# Changing an antibody Fv against a Rad60/SUMO-like domain-containing protein

The target is a Rad60/SUMO-like domain-containing protein from Lamiales, possibly a single domain of it.

Target sequence: MVKGLSGRKKPAEEPVLPKVTICIAQDGDEVYFRYVRNKKIQNLLTLYCKEKNIDYRSVEFLFNGKRIATGRNANQLGMVDGDQIDVMTHNIGGG

Starting Fv, numbered sequentially along each chain: VH: QITLKESGPTLVKPTQTLTLTCTFSGFSFDSYLEELSWIRQPPGKALEWLASIDSDDDNDNNPSLKSRLTVTKDTSKNQVVLTMTNMDPVDTATYYCARFTYWIGSSNLEGVWGQGTLVTVSS VL: DIQMTQSPSSLSTSVGDRVTITCRASQGITNLLAWYQQKPGKAPKLLIYAANNLQSGVASRFSGSGSGTDFTFTISSLQPEDVATYFCQQLLKYPETFGQGTKLEIK

The two are predicted to dock like this:
Amino acid sequence: MVKGLSGRKKPAEEPVLPKVTICIAQDGDEVYFRYVRNKKIQNLLTLYCKEKNIDYRSVEFLFNGKRIATGRNANQLGMVDGDQIDVMTHNIGGG
Amino acid sequence: QITLKESGPTLVKPTQTLTLTCTFSGFSFDSYLEELSWIRQPPGKALEWLASIDSDDDNDNNPSLKSRLTVTKDTSKNQVVLTMTNMDPVDTATYYCARFTYWIGSSNLEGVWGQGTLVTVSS
Amino acid sequence: DIQMTQSPSSLSTSVGDRVTITCRASQGITNLLAWYQQKPGKAPKLLIYAANNLQSGVASRFSGSGSGTDFTFTISSLQPEDVATYFCQQLLKYPETFGQGTKLEIK
């Protein structure tokens, strides 16, 4: 059980490995990465955009419906294996 | 064409340290999308993941063995090296190196394995 | 760790028969499951990735399905060259774990 607060606390004895598996999804296309939990998520997002030929500034990145602060890492965002980042075009919510 | 080849001793005595080398060709180990893994298979048993290392030297070791495992790489020689301490007869297995690409889903998964090397741990 | 429970452990059937092998994960692994064929003395050969994608160069009689925890591997019409052991592997999280294998034989 990886969802819910009680499940995460109960297996506190299990080792936490350095990498987490993150899904990045855009328009139904899903790509999975193994990424170091304490590195800035922005570096992964920049890599994704480079590999997909996407202008980083033309999209937004959402986790659980909220825009990701660029300085956060997966640990600070509370991400677990299989969690998904959604990539959306910028035409929502002017800035 | 990607190739991987394991090399090292085939017979090790209990308590000794095993050092295996995976020599690779056909790809550059300079993108963090690239990762090499060590996986073993005891005779007649399931495969067991041991450790992985990526191009940024980020390493994951199987927690059940992590104090015994060290993985390093020498990209100038196209090599990844596994060191496993305090060998025991239960560690007798075929040892493989393997490469998996992270682009899973809409892209090719490259699951390339070396031929494997049998390591026997015996007095 | 994610446990992979594979069934059956062995199977003996006839050329031309349909073969079905299952893997069940102890927790959801999305579609991050691969199927391998392994012949004696050889390394595993990747057949299916991401649950249902046929690897390049692999015969179309092999297929996979499933998502989450329940996965199925099928050989639509067994051929003599398909005698081997078949495994699943989850790739969601380390330690990556494997099914115990299904030994497939022709009777």

All structures and binding outcomes here are computed predictions, and none comes from an assay.

## Step 1: VH aspartate 60 to tyrosine, VH tyrosine 102 to aspartate, VL lysine 93 to arginine

Do these changes hurt binding? Yes, predicted binding suffers badly, so the starting design stays.

Originally, VH Asp60 rests against target Pro18 and Lys19, VH Tyr102 against target Phe33 and Arg34, and VL Lys93 against target Asp81. The variant cannot be placed reliably, so its contacts cannot identify a culprit.

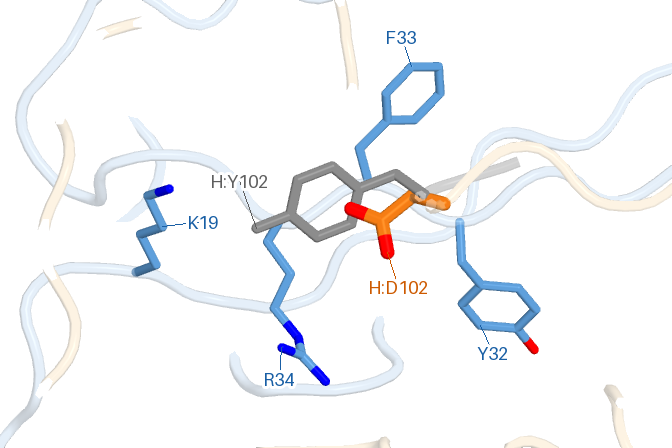
VH tyrosine 102 to aspartate, overlaid on the earlier pose, with the old side chain gray, the new one orange and target Lys19, Phe33 and Arg34 blue. These views use one predicted model apiece and draw its polar contacts as dashes; some don't hold up in repeat predictions, and the text doesn't count them.

## Step 2: VH tyrosine 32 to histidine, VL leucine 32 to tryptophan, VL tyrosine 94 to tryptophan

Can this set be regarded as beneficial? No, it is predicted to be severely detrimental and is dropped.

VH Tyr32 originally meets target Leu47, VL Leu32 meets target Tyr32, and VL Tyr94 hydrogen-bonds to target Arg34. Two tryptophans may crowd the interface, but no dependable pose emerges to check this.

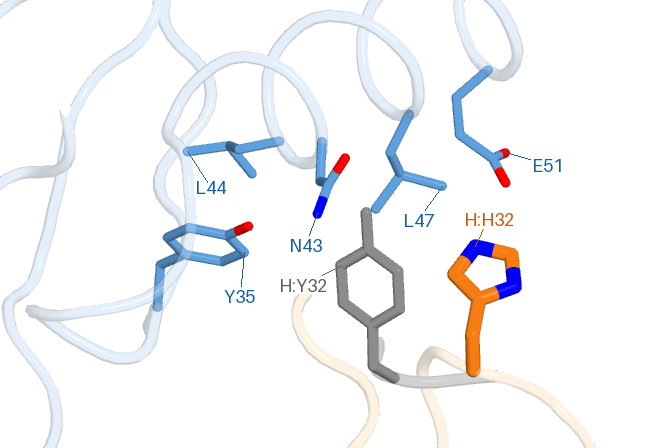
VH tyrosine 32 to histidine, overlaid on the earlier pose near target Leu47 and Glu51.

## Step 3: VH tyrosine 32 to phenylalanine, VH aspartate 60 to glycine, VL leucine 32 to tyrosine

Judge this variant: does binding drop? Yes, modelled binding drops sharply, and the starting design stays.

Its position on the target is uncertain. Glycine removes the side chain beside target Pro18 and Lys19, and VL Tyr32 adds bulk facing target Tyr32; either might contribute.

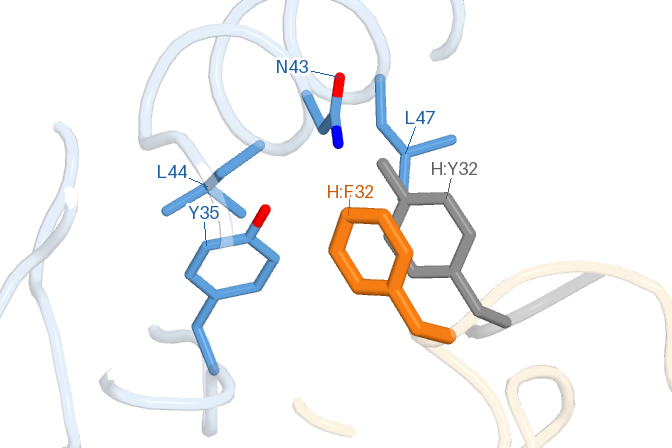
VH tyrosine 32 to phenylalanine, near target Leu44 and Leu47.

## Step 4: VH tyrosine 32 to threonine, VH serine 106 to tyrosine, VL asparagine 31 to histidine

Before this goes on an order sheet, does it hurt binding? No, it is predicted to be essentially neutral, and is not kept.

VH Thr32 only grazes target Leu47, and VH Tyr106 loses serine's hydrogen bond to target Asp29. VL His31 sits more fully against target Tyr32 than asparagine does, perhaps compensating.

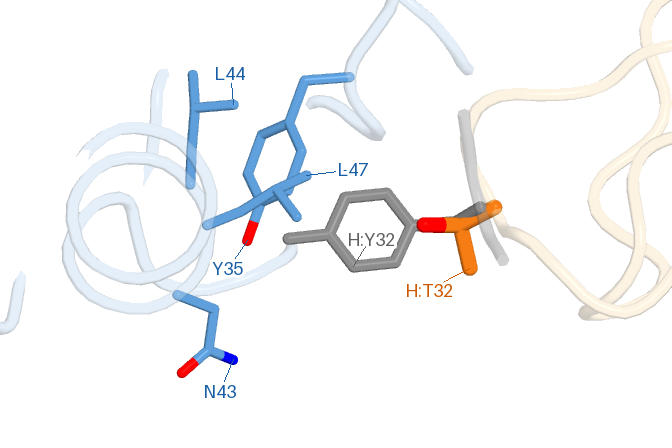
VH tyrosine 32 to threonine, near target Leu44 and Leu47.

## Step 5: VH leucine 33 to isoleucine, VH isoleucine 104 to phenylalanine, VL tyrosine 94 to phenylalanine

Is this combination beneficial for engaging the target? No, it is computed to be detrimental and is dropped.

VH Ile33 keeps target Leu47 but loses Phe33 and Glu51. VL Phe94, lacking a hydroxyl, trades target Arg34 for Leu17, and the backbone hydrogen bond from VL Leu91 to that arginine also disappears. These losses apparently outweigh closer contact between VH Phe104 and target Val31.

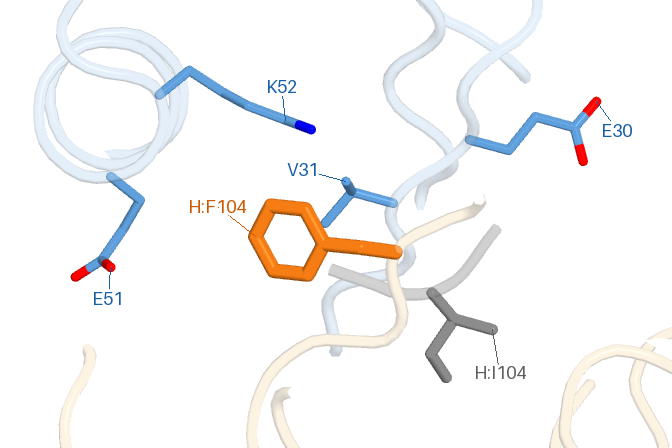
VH isoleucine 104 to phenylalanine near target Glu30 and Val31, with the old binder overlaid on the new pose.

## Step 6: VH asparagine 61 to histidine, VL leucine 92 to histidine, VL lysine 93 to glutamine

Does binding fall with this variant? Yes, it falls steeply in the prediction, so nothing carries forward.

Beforehand, VH Asn61 only brushes target Leu17, while VL Leu92 lies against target Thr21 and joins VL Lys93 against target Asp81. Disturbing that VL patch may be costly, though no trustworthy pose confirms it.

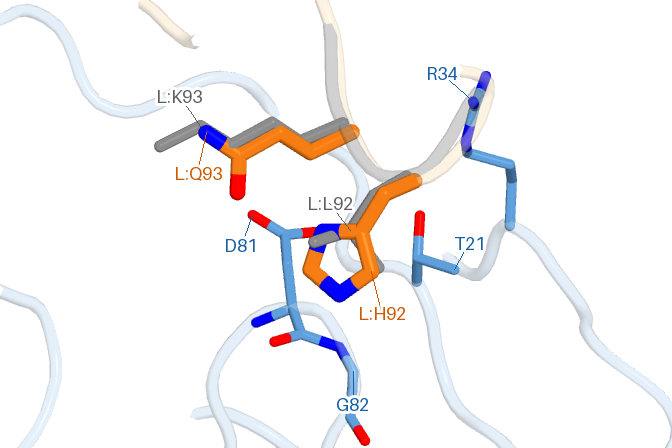
VL leucine 92 to histidine and lysine 93 to glutamine, overlaid on the earlier pose near target Thr21 and Asp81.

## Step 7: VH aspartate 54 to tyrosine, VH isoleucine 104 to leucine, VL leucine 92 to tyrosine

Would these changes harm binding? Yes, expected binding suffers greatly, and they are dropped.

Tyrosine cannot reproduce the salt bridge from VH Asp54 to target Lys19, and VL Tyr92 may fit poorly beside target Thr21. Both are inferences, since the variant finds no convincing placement.

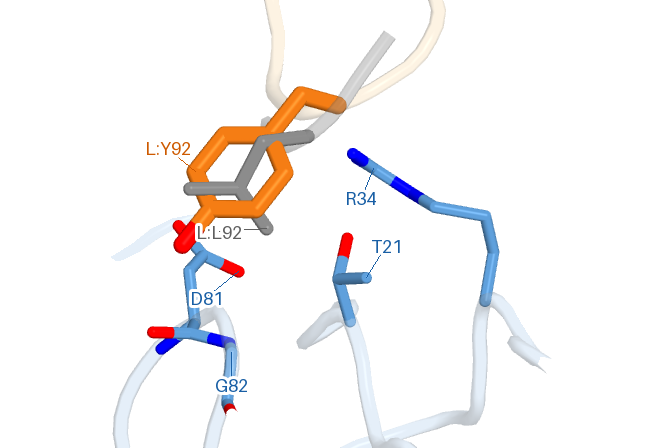
VL leucine 92 to tyrosine, near target Thr21 and Asp81.

## Step 8: VH aspartate 58 to proline, VH aspartate 60 to glutamate, VH isoleucine 104 to proline

Can these changes be called beneficial? No, they are modelled as detrimental, and the starting design stays.

VH Glu60 gains a hydrogen bond to the backbone of target Lys19, and VH Pro104 settles against target Glu30 and Val31. VH Pro58, however, loses the salt bridge to target Lys39. That loss, or proline's rigidity, may outweigh the gains.

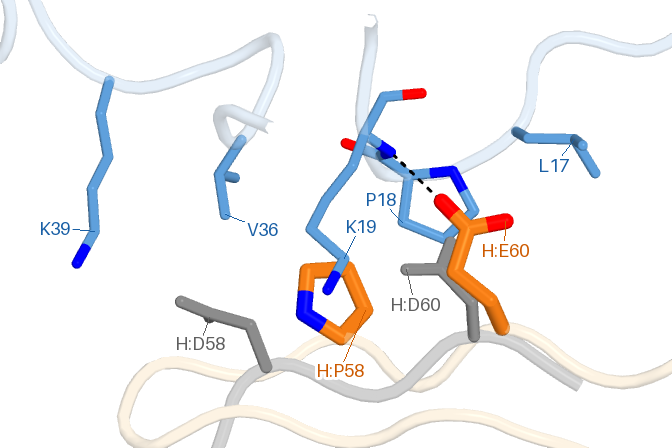
VH aspartate 58 to proline and aspartate 60 to glutamate, near target Pro18, Lys19 and Lys39.

## Step 9: VH tyrosine 32 to alanine, VH leucine 33 to valine, VH serine 106 to tyrosine

Judge this trio: does binding drop? No, predicted binding holds about steady, though the variant is not kept.

The smaller VH Ala32 and Val33 largely release target Leu47, while the valine retains target Phe33. VH Tyr106 replaces a hydrogen bond to target Asp29 with packing. As in step 4, the ring of VH Tyr32 seems dispensable.

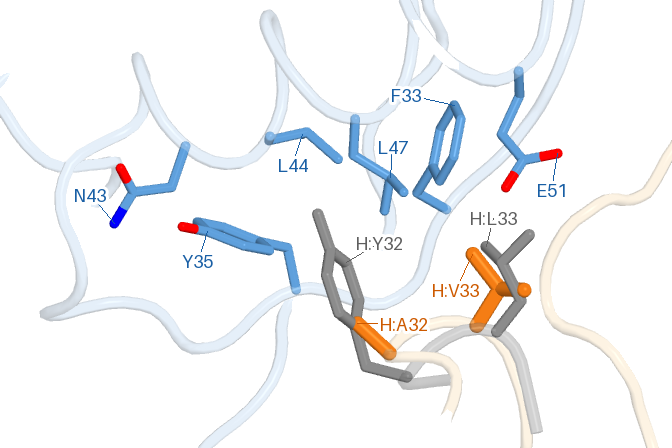
VH leucine 33 to valine and tyrosine 32 to alanine, near target Phe33 and Leu47.

## Step 10: VH tyrosine 102 to threonine, VH isoleucine 104 to phenylalanine, VH asparagine 108 to arginine

Does this set hurt binding? No, it is predicted to help, and the variant becomes the best design so far.

VH Thr102 exchanges packing against target Phe33 and Arg34 for a backbone-to-backbone hydrogen bond with that arginine. VH Phe104 forms another with target Tyr32 and lies against target Tyr32 and Arg34. VH Arg108 makes no lasting contact.

Pairing with the target strand's backbone plausibly explains the gain. VH Phe104 also appears in step 5, so its value may depend on its neighbours.

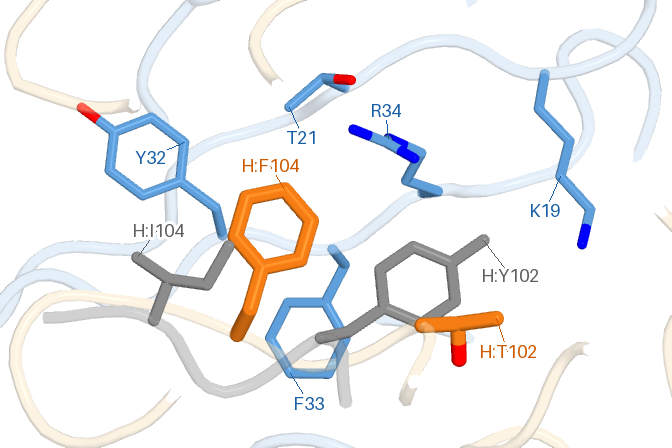
VH tyrosine 102 to threonine and isoleucine 104 to phenylalanine, near target Tyr32, Phe33 and Arg34.

## Step 11: VH tryptophan 103 to leucine, VH phenylalanine 104 to glutamine, VL leucine 32 to valine

Do these changes benefit the best design so far? No, their computed effect is detrimental, and they are dropped.

VH Trp103 covers target Val31, Phe33 and Glu51, whereas leucine only skims the glutamate. VH Gln104 has no stable contact, and both backbone bonds from step 10 vanish, a likely cause. VL Val32 still meets target Tyr32.

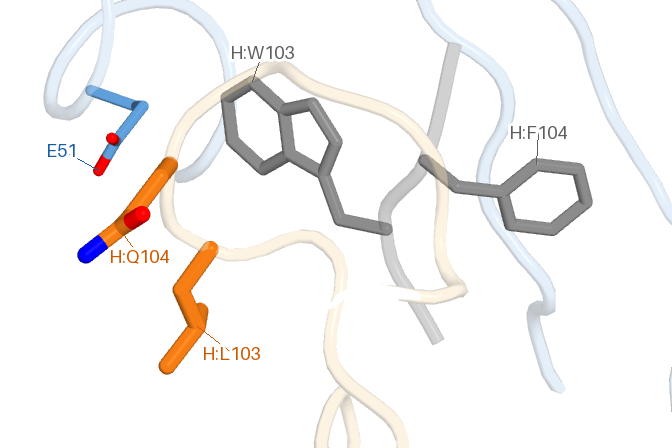
VH tryptophan 103 to leucine and phenylalanine 104 to glutamine near target Glu51, with the old binder overlaid on the new pose.

## Step 12: VH tyrosine 32 to serine, VH glycine 105 to aspartate, VL tyrosine 94 to asparagine

Does binding decline here? Yes, modelled binding declines, so the step 10 design stays.

VL Asn94 keeps a hydrogen bond to target Arg34 but loses packing against it and target Leu17. VH Asp105 reaches target Val31, yet its charge may be unwelcome near target Glu30. VH Ser32 only brushes target Leu47.

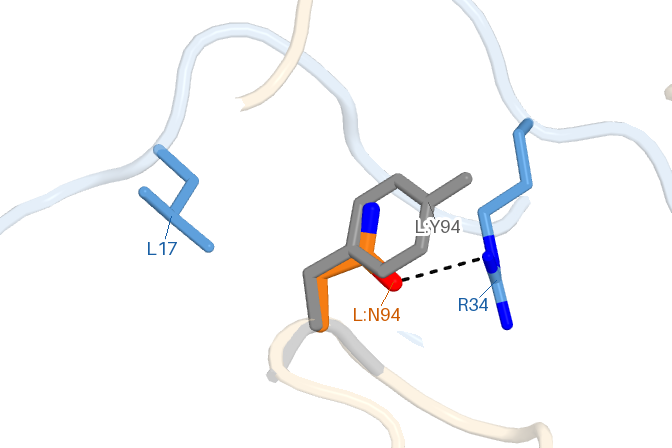
VL tyrosine 94 to asparagine, near target Leu17 and Arg34.

## Step 13: VH tyrosine 32 to proline, VH tryptophan 103 to isoleucine, VL tyrosine 94 to leucine

Would binding suffer from this combination? No, predicted binding improves, making this the best design so far.

VL Leu94 gives up the hydrogen bond but still rests against target Leu17 and Arg34, the reverse of step 12, suggesting that packing matters more here. VH Pro32 and Ile103 touch the target only lightly, while VH Leu33 gains contact with target Phe33. With tryptophan's broad packing gone, the contacts do not fully explain the improvement.

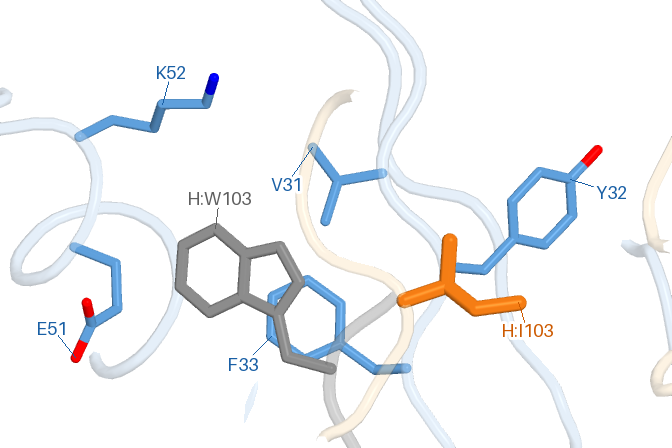
VH tryptophan 103 to isoleucine, near target Val31, Phe33 and Glu51.

## Step 14: VH glutamate 35 to tyrosine, VH glycine 105 to phenylalanine, VL leucine 32 to isoleucine

Can this variant be counted as beneficial? No, it is expected to be detrimental and is dropped.

VH Tyr35 swaps a salt bridge with target Lys19 for a hydrogen bond to target Arg34, possibly a poor exchange. VH Phe105 leans on target Glu30, and VL Ile32 retains target Tyr32, but VL Leu92 loses target Asp81.

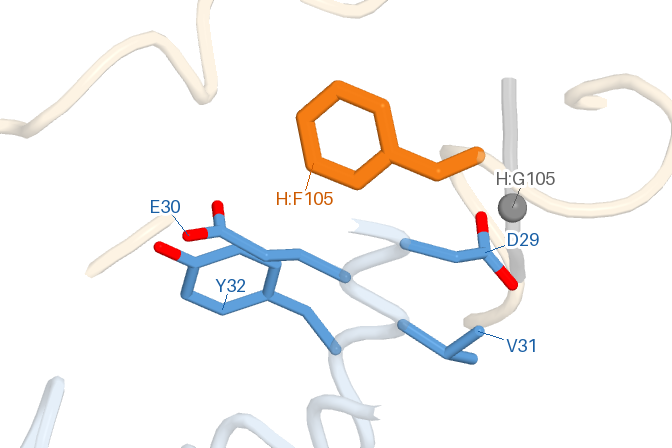
VH glycine 105 to phenylalanine, near target Glu30 and Val31.

## Step 15: VH glutamate 35 to glutamine, VH aspartate 56 to glutamine, VH glycine 105 to tyrosine

Judge these changes: does binding drop? Yes, computed binding drops, and they are not kept.

The neutral glutamines lose salt bridges to target Lys19 and Lys39. VH Asp60 picks up a bridge to target Lys19 and VH Tyr105 lies against target Glu30, apparently without making up the difference.

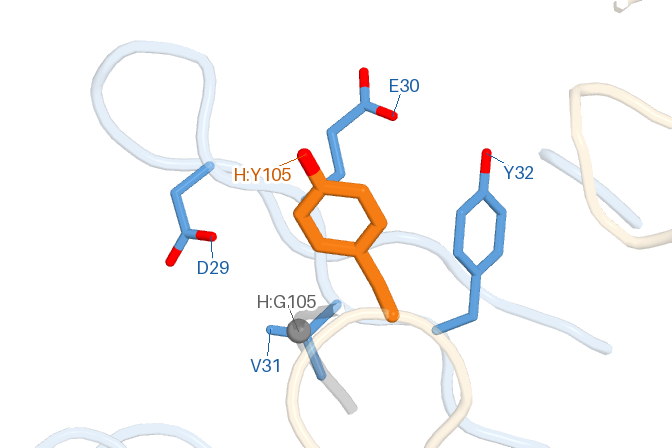
VH glycine 105 to tyrosine, near target Glu30 and Val31.

## What this target wants from a binder

The best design overall comes from step 13 and includes the step 10 changes. Its predicted binding is far better than the start's, with a moderately confident interface.

Final sequence: VH: QITLKESGPTLVKPTQTLTLTCTFSGFSFDSPLEELSWIRQPPGKALEWLASIDSDDDNDNNPSLKSRLTVTKDTSKNQVVLTMTNMDPVDTATYYCARFTTIFGSSRLEGVWGQGTLVTVSS VL: DIQMTQSPSSLSTSVGDRVTITCRASQGITNLLAWYQQKPGKAPKLLIYAANNLQSGVASRFSGSGSGTDFTFTISSLQPEDVATYFCQQLLKLPETFGQGTKLEIK

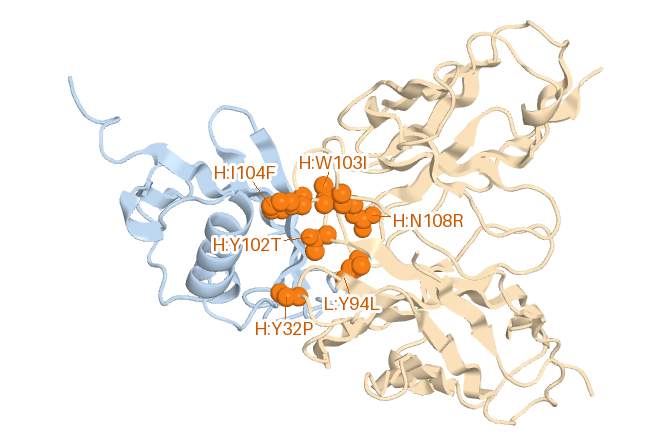
The final complex, with the target pale blue, the binder pale orange and side chains differing from the start as orange spheres.

The predictions favor acidic side chains facing the target's basic ones: VH Glu35 and Asp54 at target Lys19, VH Asp56 and Asp58 at target Lys39, and VL Glu96 at target Arg34. Conversely, VL Lys93 pairs with target Glu14.

They also favor medium-sized hydrophobic side chains: VH Leu33 at target Phe33, VL Leu32 at target Tyr32, VL Leu92 at target Thr21, and VL Leu94 at target Leu17 and Arg34. VH Thr102, Ile103 and Phe104 suit the loop beside the target strand, with the phenylalanine ending against target Val31. VH positions 32 and 106 seem more tolerant.

The predictions discourage removing those acids, replacing VH Asp60 or Gly105, and putting aromatic rings at VL positions 32 and 92. Since every step combines changes, each single-position preference remains an inference.